User: The target is an archaeal DUF371 domain-containing protein: MEITIVGTGHKNINATHKTTLEITKEPYLTPTGDCIVGINIDKSMVDFSEEIREKIRSSDKIIVEIIVGDLKETIVGKGHKDLILNHPTDIVIRKSNFICPRTLIINADKSANDLNREIVERLKKGENLIFKIIIL

The starting binder is a nanobody, numbered sequentially along its chain: QVQLAESGGGLVQPGGSLRLSCSASGGITESRKDGWYRQAPGKQRELVASIGDKGYGSTNYADSVKGRFTISRDNVEKRVYLEMNNLKPEDTAVYYCNAAGSKPDYWGQGTQVTVSS

Predicted starting complex, target first:
Amino acid sequence: MEITIVGTGHKNINATHKTTLEITKEPYLTPTGDCIVGINIDKSMVDFSEEIREKIRSSDKIIVEIIVGDLKETIVGKGHKDLILNHPTDIVIRKSNFICPRTLIINADKSANDLNREIVERLKKGENLIFKIIIL
Amino acid sequence: QVQLAESGGGLVQPGGSLRLSCSASGGITESRKDGWYRQAPGKQRELVASIGDKGYGSTNYADSVKGRFTISRDNVEKRVYLEMNNLKPEDTAVYYCNAAGSKPDYWGQGTQVTVSS
Repeated sequence: MEITIVGTGHKNINATHKTTLEITKEPYLTPTGDCIVGINIDKSMVDFSEEIREKIRSSDKIIVEIIVGDLKETIVGKGHKDLILNHPTDIVIRKSNFICPRTLIINADKSANDLNREIVERLKKGENLIFKIIIL
Repeated sequence: QVQLAESGGGLVQPGGSLRLSCSASGGITESRKDGWYRQAPGKQRELVASIGDKGYGSTNYADSVKGRFTISRDNVEKRVYLEMNNLKPEDTAVYYCNAAGSKPDYWGQGTQVTVSS
């Protein structure tokens, strides 16, 4: 099962947060948002079907692909039965096991700081981001 | 250790008003976005309103509260407010404030709002 989300880059994307990575529907970004790698996303977790939410909650392996042009980053984490998965604007990948309404997956192997810097530089130029969620 | 504290909850009649306030203790709260969430009995916690970038960014409201609730931020006092007008029984919930995008995300302990005749 696969969900594809499209967003845009922004000049203030630094992608330096050591424990999280975030995308959001919001159209703005300041340097304070050091976890954000994409803005203006076309859908958020509120738009998931309940079937999709249950598959995420029950999966012990979830793959996220971040695609910018011909470059791709792969992130692996897991679901959890307590994930809420209904946030209207924000989607957060966490290296930790912290769960709140903004959390998509936990125990991820990468955060914003781990992204290929070439991907980050293209995002800073405003290139589009594709965020794929692959539930196995 | 940073803690957020909500105040201003209580019992109010339908059509009434309340003003919630959120403040931080124990350190600097640097967030990319502040928000109010609520959780009614038997329901999951949901976003009510958010305000971004120390008030510089846009506001966002749940459809059920648009036109009745207003979020605002006082950057000098570092407080976030939720003005709730024309309250309805379905607004009954525990209300939580959130500071998002800081390390870690911070949540308050909640304040009860009860709308009942």

Model: Every structure and outcome here comes from computational prediction rather than measurement.

User: The first round is Gly101Lys in the binder's CDR3, where the glycine grazes target Arg102. Could it cost the binder some of its grip?

Model: Yes, the predicted grip loosens. Lys101 finds no lasting partner, and binder Lys33 loses a hydrogen bond to target Thr89. A positive charge may be unwelcome near that arginine. The starting design remains the reference, the best so far, on which each round builds.

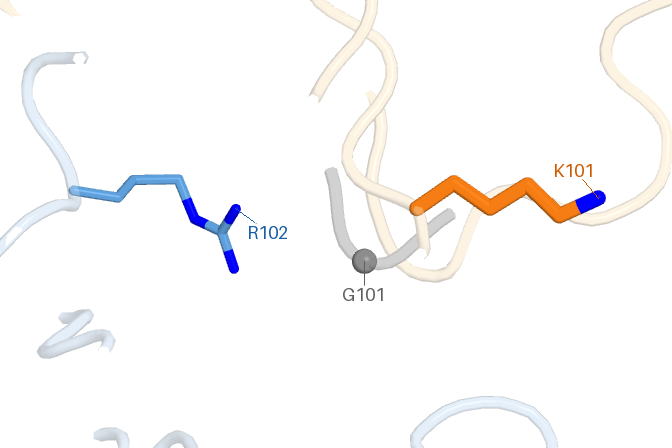
Gly101Lys near target Arg102, with the old side chain gray, the new one orange and target residues blue. Each close-up shows one of several predicted models, with close polar atoms joined by dashes; a bond that most other predictions lack is treated as absent in the text.

User: Next come Lys33Arg and Lys103Pro. Lys33, in CDR1, forms salt bridges with target Glu26 and Asp90 besides its Thr89 bond, while Lys103, in CDR3, brushes target His17. Should this be considered a gain-of-binding variant?

Model: No, it is predicted to lose binding. Arg33 keeps those bridges and adds target Glu22 but drops the Thr89 bond, and Pro103 only brushes His17. Arginine may fit less well despite its matching charge, though this round cannot separate the substitutions.

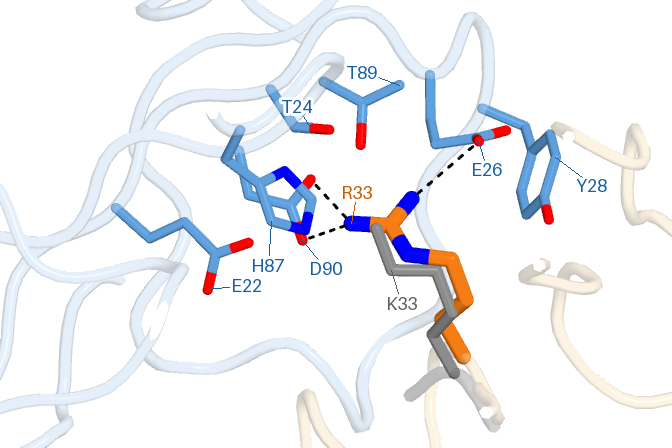
Lys33Arg among target Glu22, Glu26, Thr89 and Asp90.

User: Binder Arg32 bridges to target Glu22, Glu26 and Asp90 and rests against Gly33 and Ile36. Does Arg32Ser, with Lys103Ala beside target His17, render the binder less effective?

Model: Yes, less effective in the model. Ser32 holds nothing steadily, while Ala103 still skims His17. The likely cost is leaving the target's acidic cluster without the arginine's long, positive side chain.

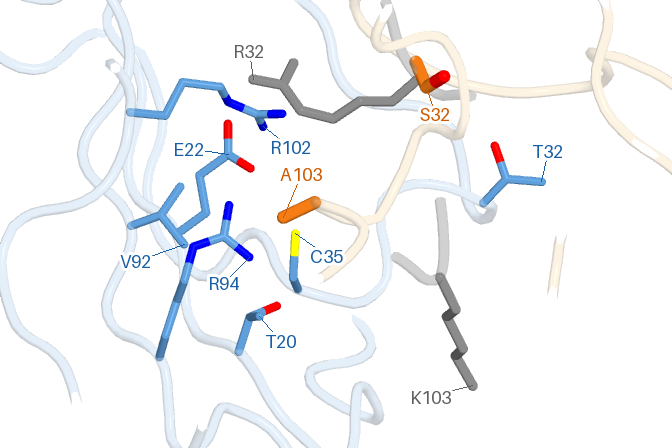
Arg32Ser and Lys103Ala, with target residues including Glu22, Thr32 and Arg102.

User: Would binding be better or worse after Lys33Leu and Ser102Thr? The lysine pairs with target Glu26 and Asp90, and the CDR3 serine lightly meets target His17.

Model: Much worse, according to the prediction. No reliable binding pose emerges, so new contacts are unknown. Leucine cannot form salt bridges, which makes it the likelier culprit.

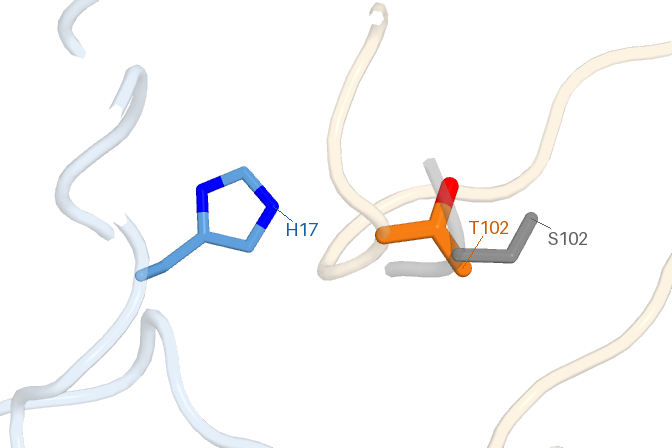
Ser102Thr beside target His17.

User: In CDR2, Gly57 grazes target Tyr28, and Ser58 grazes target Pro27 and Tyr28. Could Gly57Val with Ser58Asp cost some grip?

Model: Yes, the modelled grip loosens sharply, and the binder cannot be placed with confidence. Valine might strain a turn that needs glycine's flexibility, or aspartate might repel target Glu26.

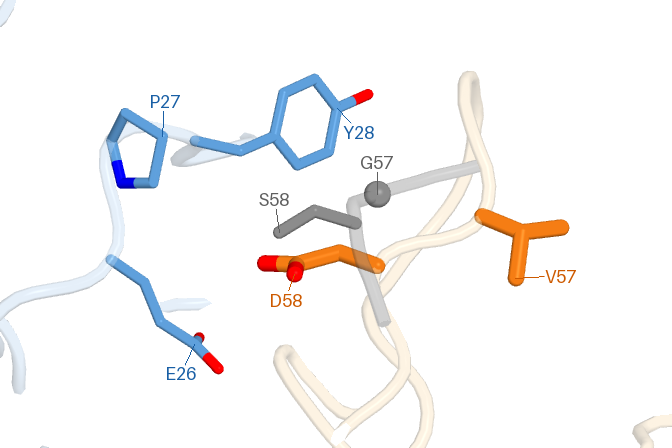
Gly57Val and Ser58Asp near target Glu26, Pro27 and Tyr28.

User: Should Ser50Tyr with Gly57Glu count as a gain-of-binding variant? These CDR2 residues lie just within reach of target Glu26 and Tyr28, respectively.

Model: No, predicted binding falls steeply, with no dependable pose. Both variants that replace Gly57 fare badly, hinting at limited room, but the bulky Tyr50 could equally be responsible here.

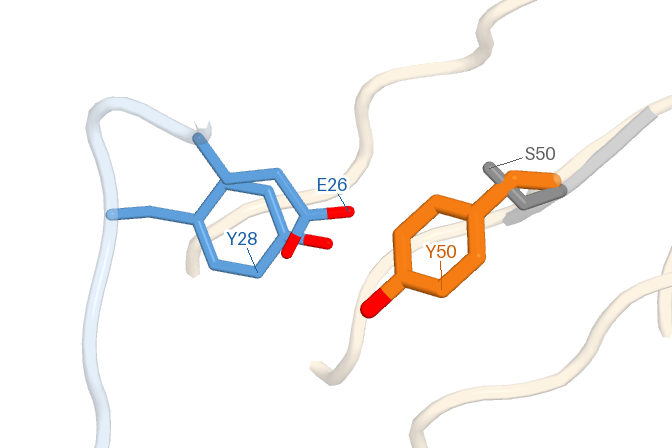
Ser50Tyr laid onto the reference pose, near target Glu26 and Tyr28.

User: Arg32Ser returns at the target's acidic cluster, now with Ser58Asn beside target Pro27 and Tyr28. Is the binder rendered less effective?

Model: Yes, it is expected to be far less effective, and its placement is uncertain. Losing the arginine's bridges probably hurts again. The drop exceeds that of the earlier Ser32 variant, so Asn58 may add to it.

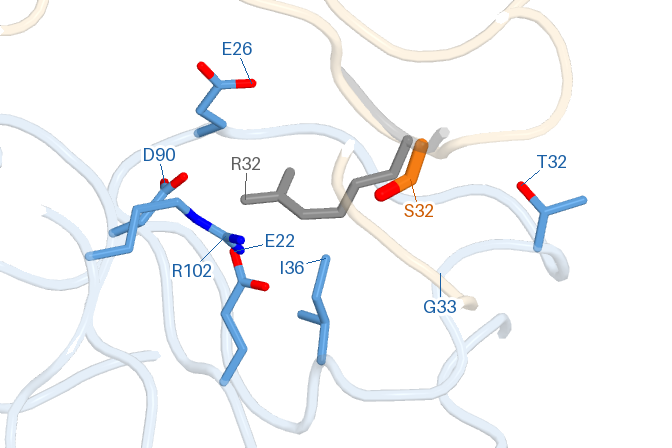
Arg32Ser among target Glu22, Glu26, Ile36 and Asp90.

User: Would the binder do better or worse after Ile28Thr and Lys103Pro? Ile28, in CDR1, has no regular target contact, and Lys103 brushes target His17.

Model: Better, by prediction, and this becomes the reference. Thr28 stays off the target, while Pro103 settles against His17. Proline may steady CDR3 and remove a charge near target Arg94, but Thr28 could contribute indirectly. The proline also featured in the second round's loss, which casts suspicion on Arg33 there.

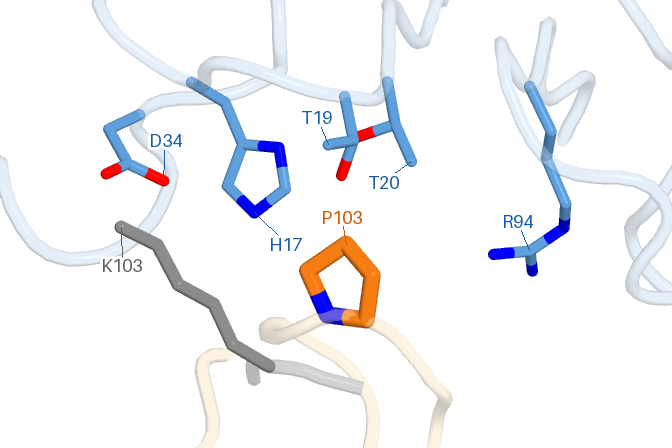
Lys103Pro with target His17, Thr19 and Arg94.

User: Neither Lys54 in CDR2 nor Pro104 in CDR3 consistently touches the target. Could Lys54Ile with Pro104Asp weaken the grip?

Model: No, the computed grip tightens, and both substitutions join the reference. Asp104 forms a salt bridge with target Arg94, hydrogen-bonds to Ser96 and lies against Phe98. Ile54 has no steady partner here, though binder Tyr56 and Ser58 gain contacts and Pro103 eases off target His17. A carboxylate meeting both a positive charge and a hydroxyl is the likeliest benefit, although it is not tested alone.

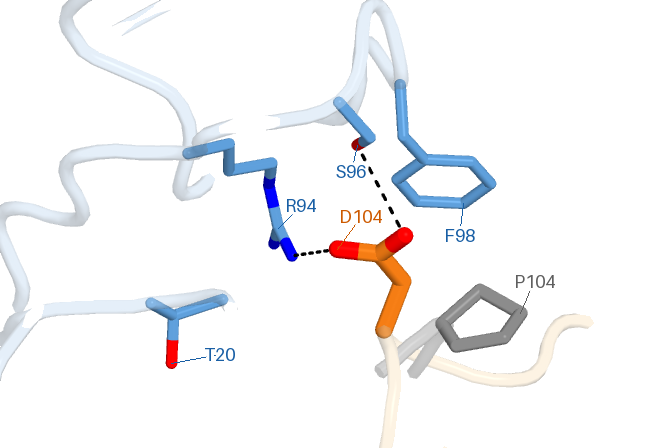
Pro104Asp with target Thr20, Arg94, Ser96 and Phe98.

User: Do Arg32Lys and Tyr56Phe make the binder less effective? Arg32 engages the acidic cluster, and Tyr56, in CDR2, leans on target Tyr28 and Thr30.

Model: Yes, far less effective in the prediction. Phe56 preserves the ring's contacts, but Lys32 bridges only to target Glu22, giving up Glu26 and Asp90. Charge alone seems insufficient: arginine's broad guanidinium group can span carboxylates in a way that lysine's compact tip cannot.

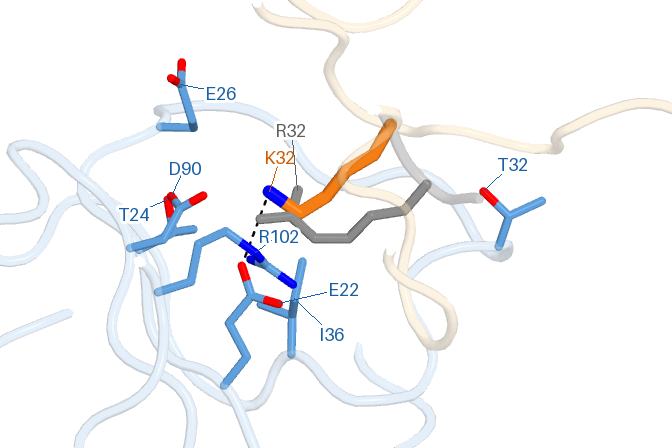
Arg32Lys among target Glu22, Glu26, Ile36 and Asp90.

User: Is Ser102Ile with Asp104Thr a gain-of-binding variant? Ser102 skims target His17, and Asp104 holds target Arg94, Ser96 and Phe98.

Model: No, it loses predicted binding. Ile102 nestles against target His17, Thr32 and Asp34, but Thr104 keeps none of the aspartate's contacts. The added packing apparently cannot make up for them.

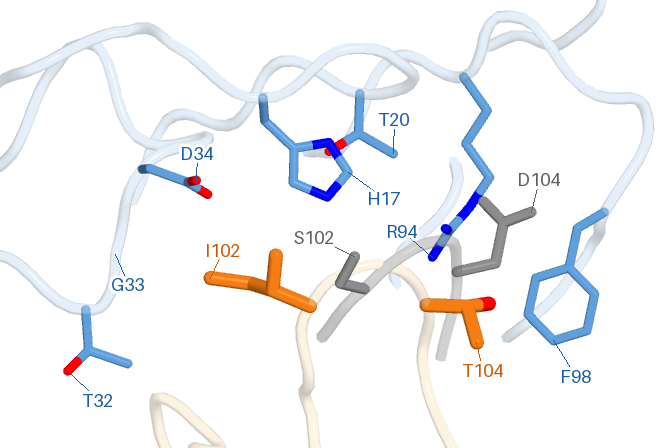
Ser102Ile and Asp104Thr with target His17, Asp34, Arg94 and Phe98.

User: Would binding be better or worse after Tyr56Gly alone? The tyrosine lies against target Tyr28 and Thr30.

Model: Better, the model says, so Gly56 enters the reference. It makes no stable target contact, so the contacts do not explain the gain. Glycine may let CDR2 adopt a more comfortable backbone shape.

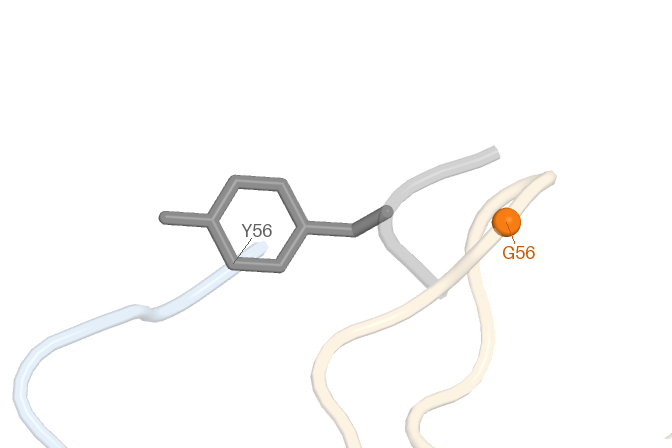
Tyr56Gly, with the old binder laid onto the new pose.

User: Could Lys33Arg with Ser102Asp cost some grip? Lys33 still pairs with target Glu26 and Asp90, and Ser102 grazes target His17.

Model: Yes, the predicted grip loosens greatly. Arg33 lacks the Asp90 bridge, and binder Arg32 loses Glu26. Asp102 hydrogen-bonds to His17 but sits near the similarly charged target Asp34. Disturbed bridges and repulsion could both contribute.

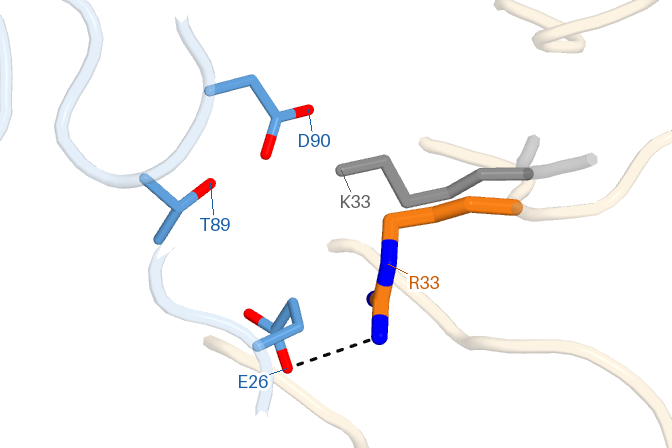
Lys33Arg with target Glu26, Thr89 and Asp90.

User: Should Lys33Arg by itself, at the same target Glu26 and Asp90, be considered a gain-of-binding variant?

Model: No, it suffers a large computed loss of binding. Arg33 keeps the lysine's bridges, but neighbouring Arg32 loses target Glu26, Thr32 and Gly33. This substitution is enough to do the damage, probably because the larger group displaces Arg32.

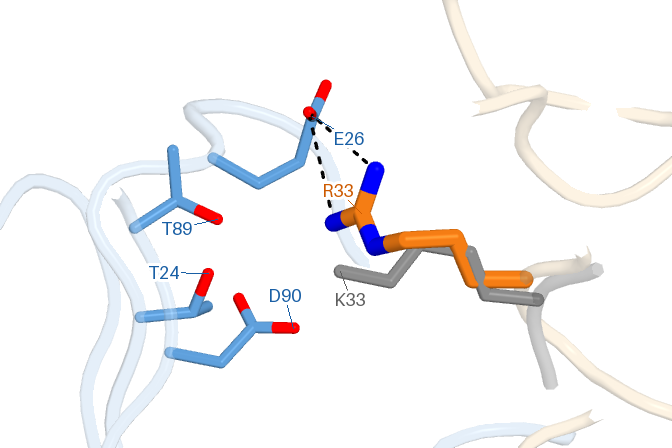
Lys33Arg with target Thr24, Glu26, Thr89 and Asp90.

User: Ser31, in CDR1, brushes target Thr32, while Asp53, in CDR2, hydrogen-bonds to target Thr30 and Thr32. Do Ser31Ile and Asp53Leu render the binder less effective?

Model: Yes, much less effective by prediction, with no trustworthy pose. Leucine's side chain cannot accept hydrogen bonds from the threonines, a plausible cause, though Ile31 may also crowd the site.

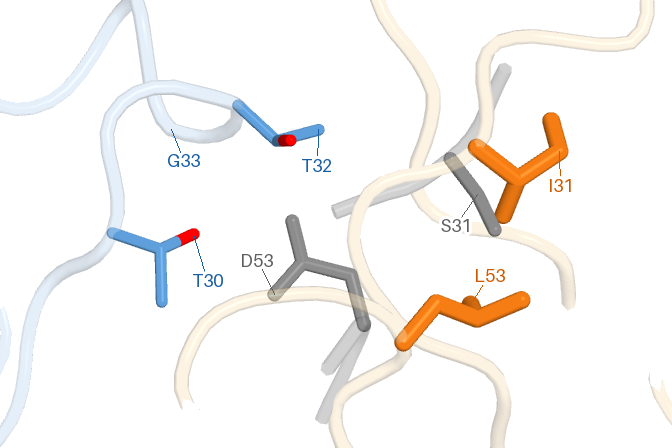
Ser31Ile and Asp53Leu laid onto the reference pose, near target Thr30, Thr32 and Gly33.

User: Would the binder bind better or worse after Gly52Ser and Ser102Asp? Gly52, in CDR2, has no lasting target contact, and Ser102 just reaches target His17.

Model: Worse, the prediction suggests. Ser52 hydrogen-bonds to target Glu26 and Asp102 to His17, but binder Arg32 loses target Glu26 and Asp90, and binder Asp53 loses target Thr30. The new bonds seem to come at the expense of more valuable ones.

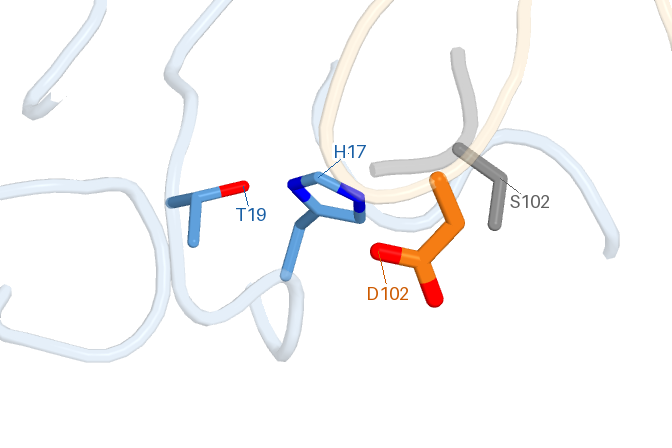
Ser102Asp beside target His17 and Thr19.

User: Could Ile54Leu with Ser102Leu loosen the grip? In the reference, Ile54 now rests on target Thr30, and Ser102 skims target His17.

Model: No, the modelled grip stays about as before, and the reference is kept. Leu102 hydrogen-bonds to His17 through its backbone, while Leu54 slips off Thr30 and binder Asp53 loses target Thr32. Small gains and losses may cancel.

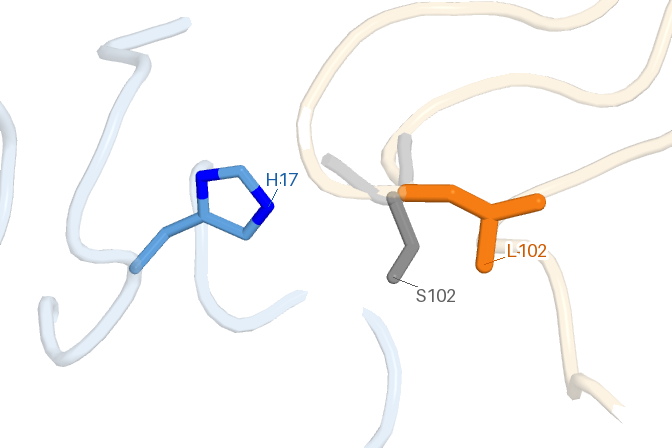
Ser102Leu beside target His17.

User: Should Ser31Asn with Asp53Thr be considered a gain-of-binding variant? Again, the serine grazes target Thr32, and the aspartate bonds to target Thr30 and Thr32.

Model: No, expected binding drops heavily, and no convincing pose remains. Threonine is polar but may be a poor stand-in for a carboxylate. Since both variants at position 53 also alter Ser31, the blame cannot be assigned.

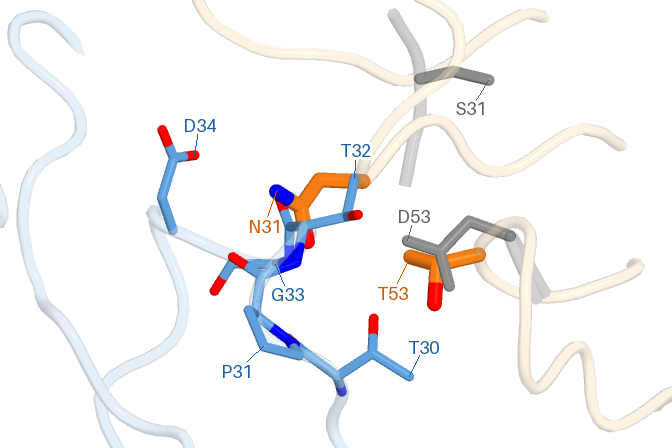
Ser31Asn and Asp53Thr laid onto the reference pose, near target Thr30, Thr32 and Asp34.

User: Which design is best overall, and what does this target want from a binder?

Model: The best carries Ile28Thr, Lys54Ile, Tyr56Gly, Lys103Pro and Pro104Asp. It is predicted to bind far better than the start, with a confidently modelled interface.

Its sequence is: QVQLAESGGGLVQPGGSLRLSCSASGGTTESRKDGWYRQAPGKQRELVASIGDIGGGSTNYADSVKGRFTISRDNVEKRVYLEMNNLKPEDTAVYYCNAAGSPDDYWGQGTQVTVSS

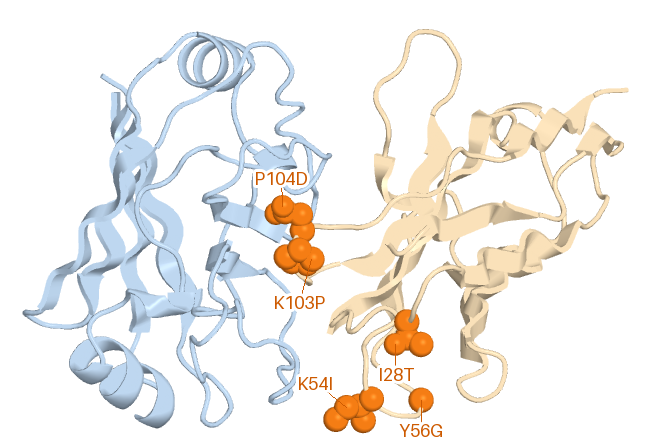
The final complex, with the target pale blue, the binder pale orange and side chains that differ from the start as orange spheres.

The predictions favor matching two oppositely charged patches. The target's acidic Glu22, Glu26 and Asp90 suit arginine at binder position 32 and lysine at 33. Its basic patch suits aspartates in CDR3: binder Asp104 reaches target Arg94 and Ser96, and binder Asp105 bridges to target Arg94 and Arg102. Beside them, binder Pro103 makes a backbone hydrogen bond to target Thr19.

In CDR2, the favored design has Asp53 bonding to target Thr30 and Thr32, Ile54 against Thr30, and glycine rather than tyrosine at 56. The framework adds contacts that no round tests: binder Tyr37 meets target His87 and Pro101, binder Trp107 covers target Phe98, Cys100 and Pro101, and binder Gln44, Arg45 and Leu47 touch target Ile84, Pro101 and Pro88, respectively.

The predictions argue against replacing binder Arg32 or Lys33, even with the other positive residue. Less certainly, because those substitutions come in pairs, they discourage removing the carboxylates at 53 and 104 or enlarging residues 31, 50, 57 and 58. They also disfavor lysine at 101, and new contacts that come at the cost of Arg32's salt bridges.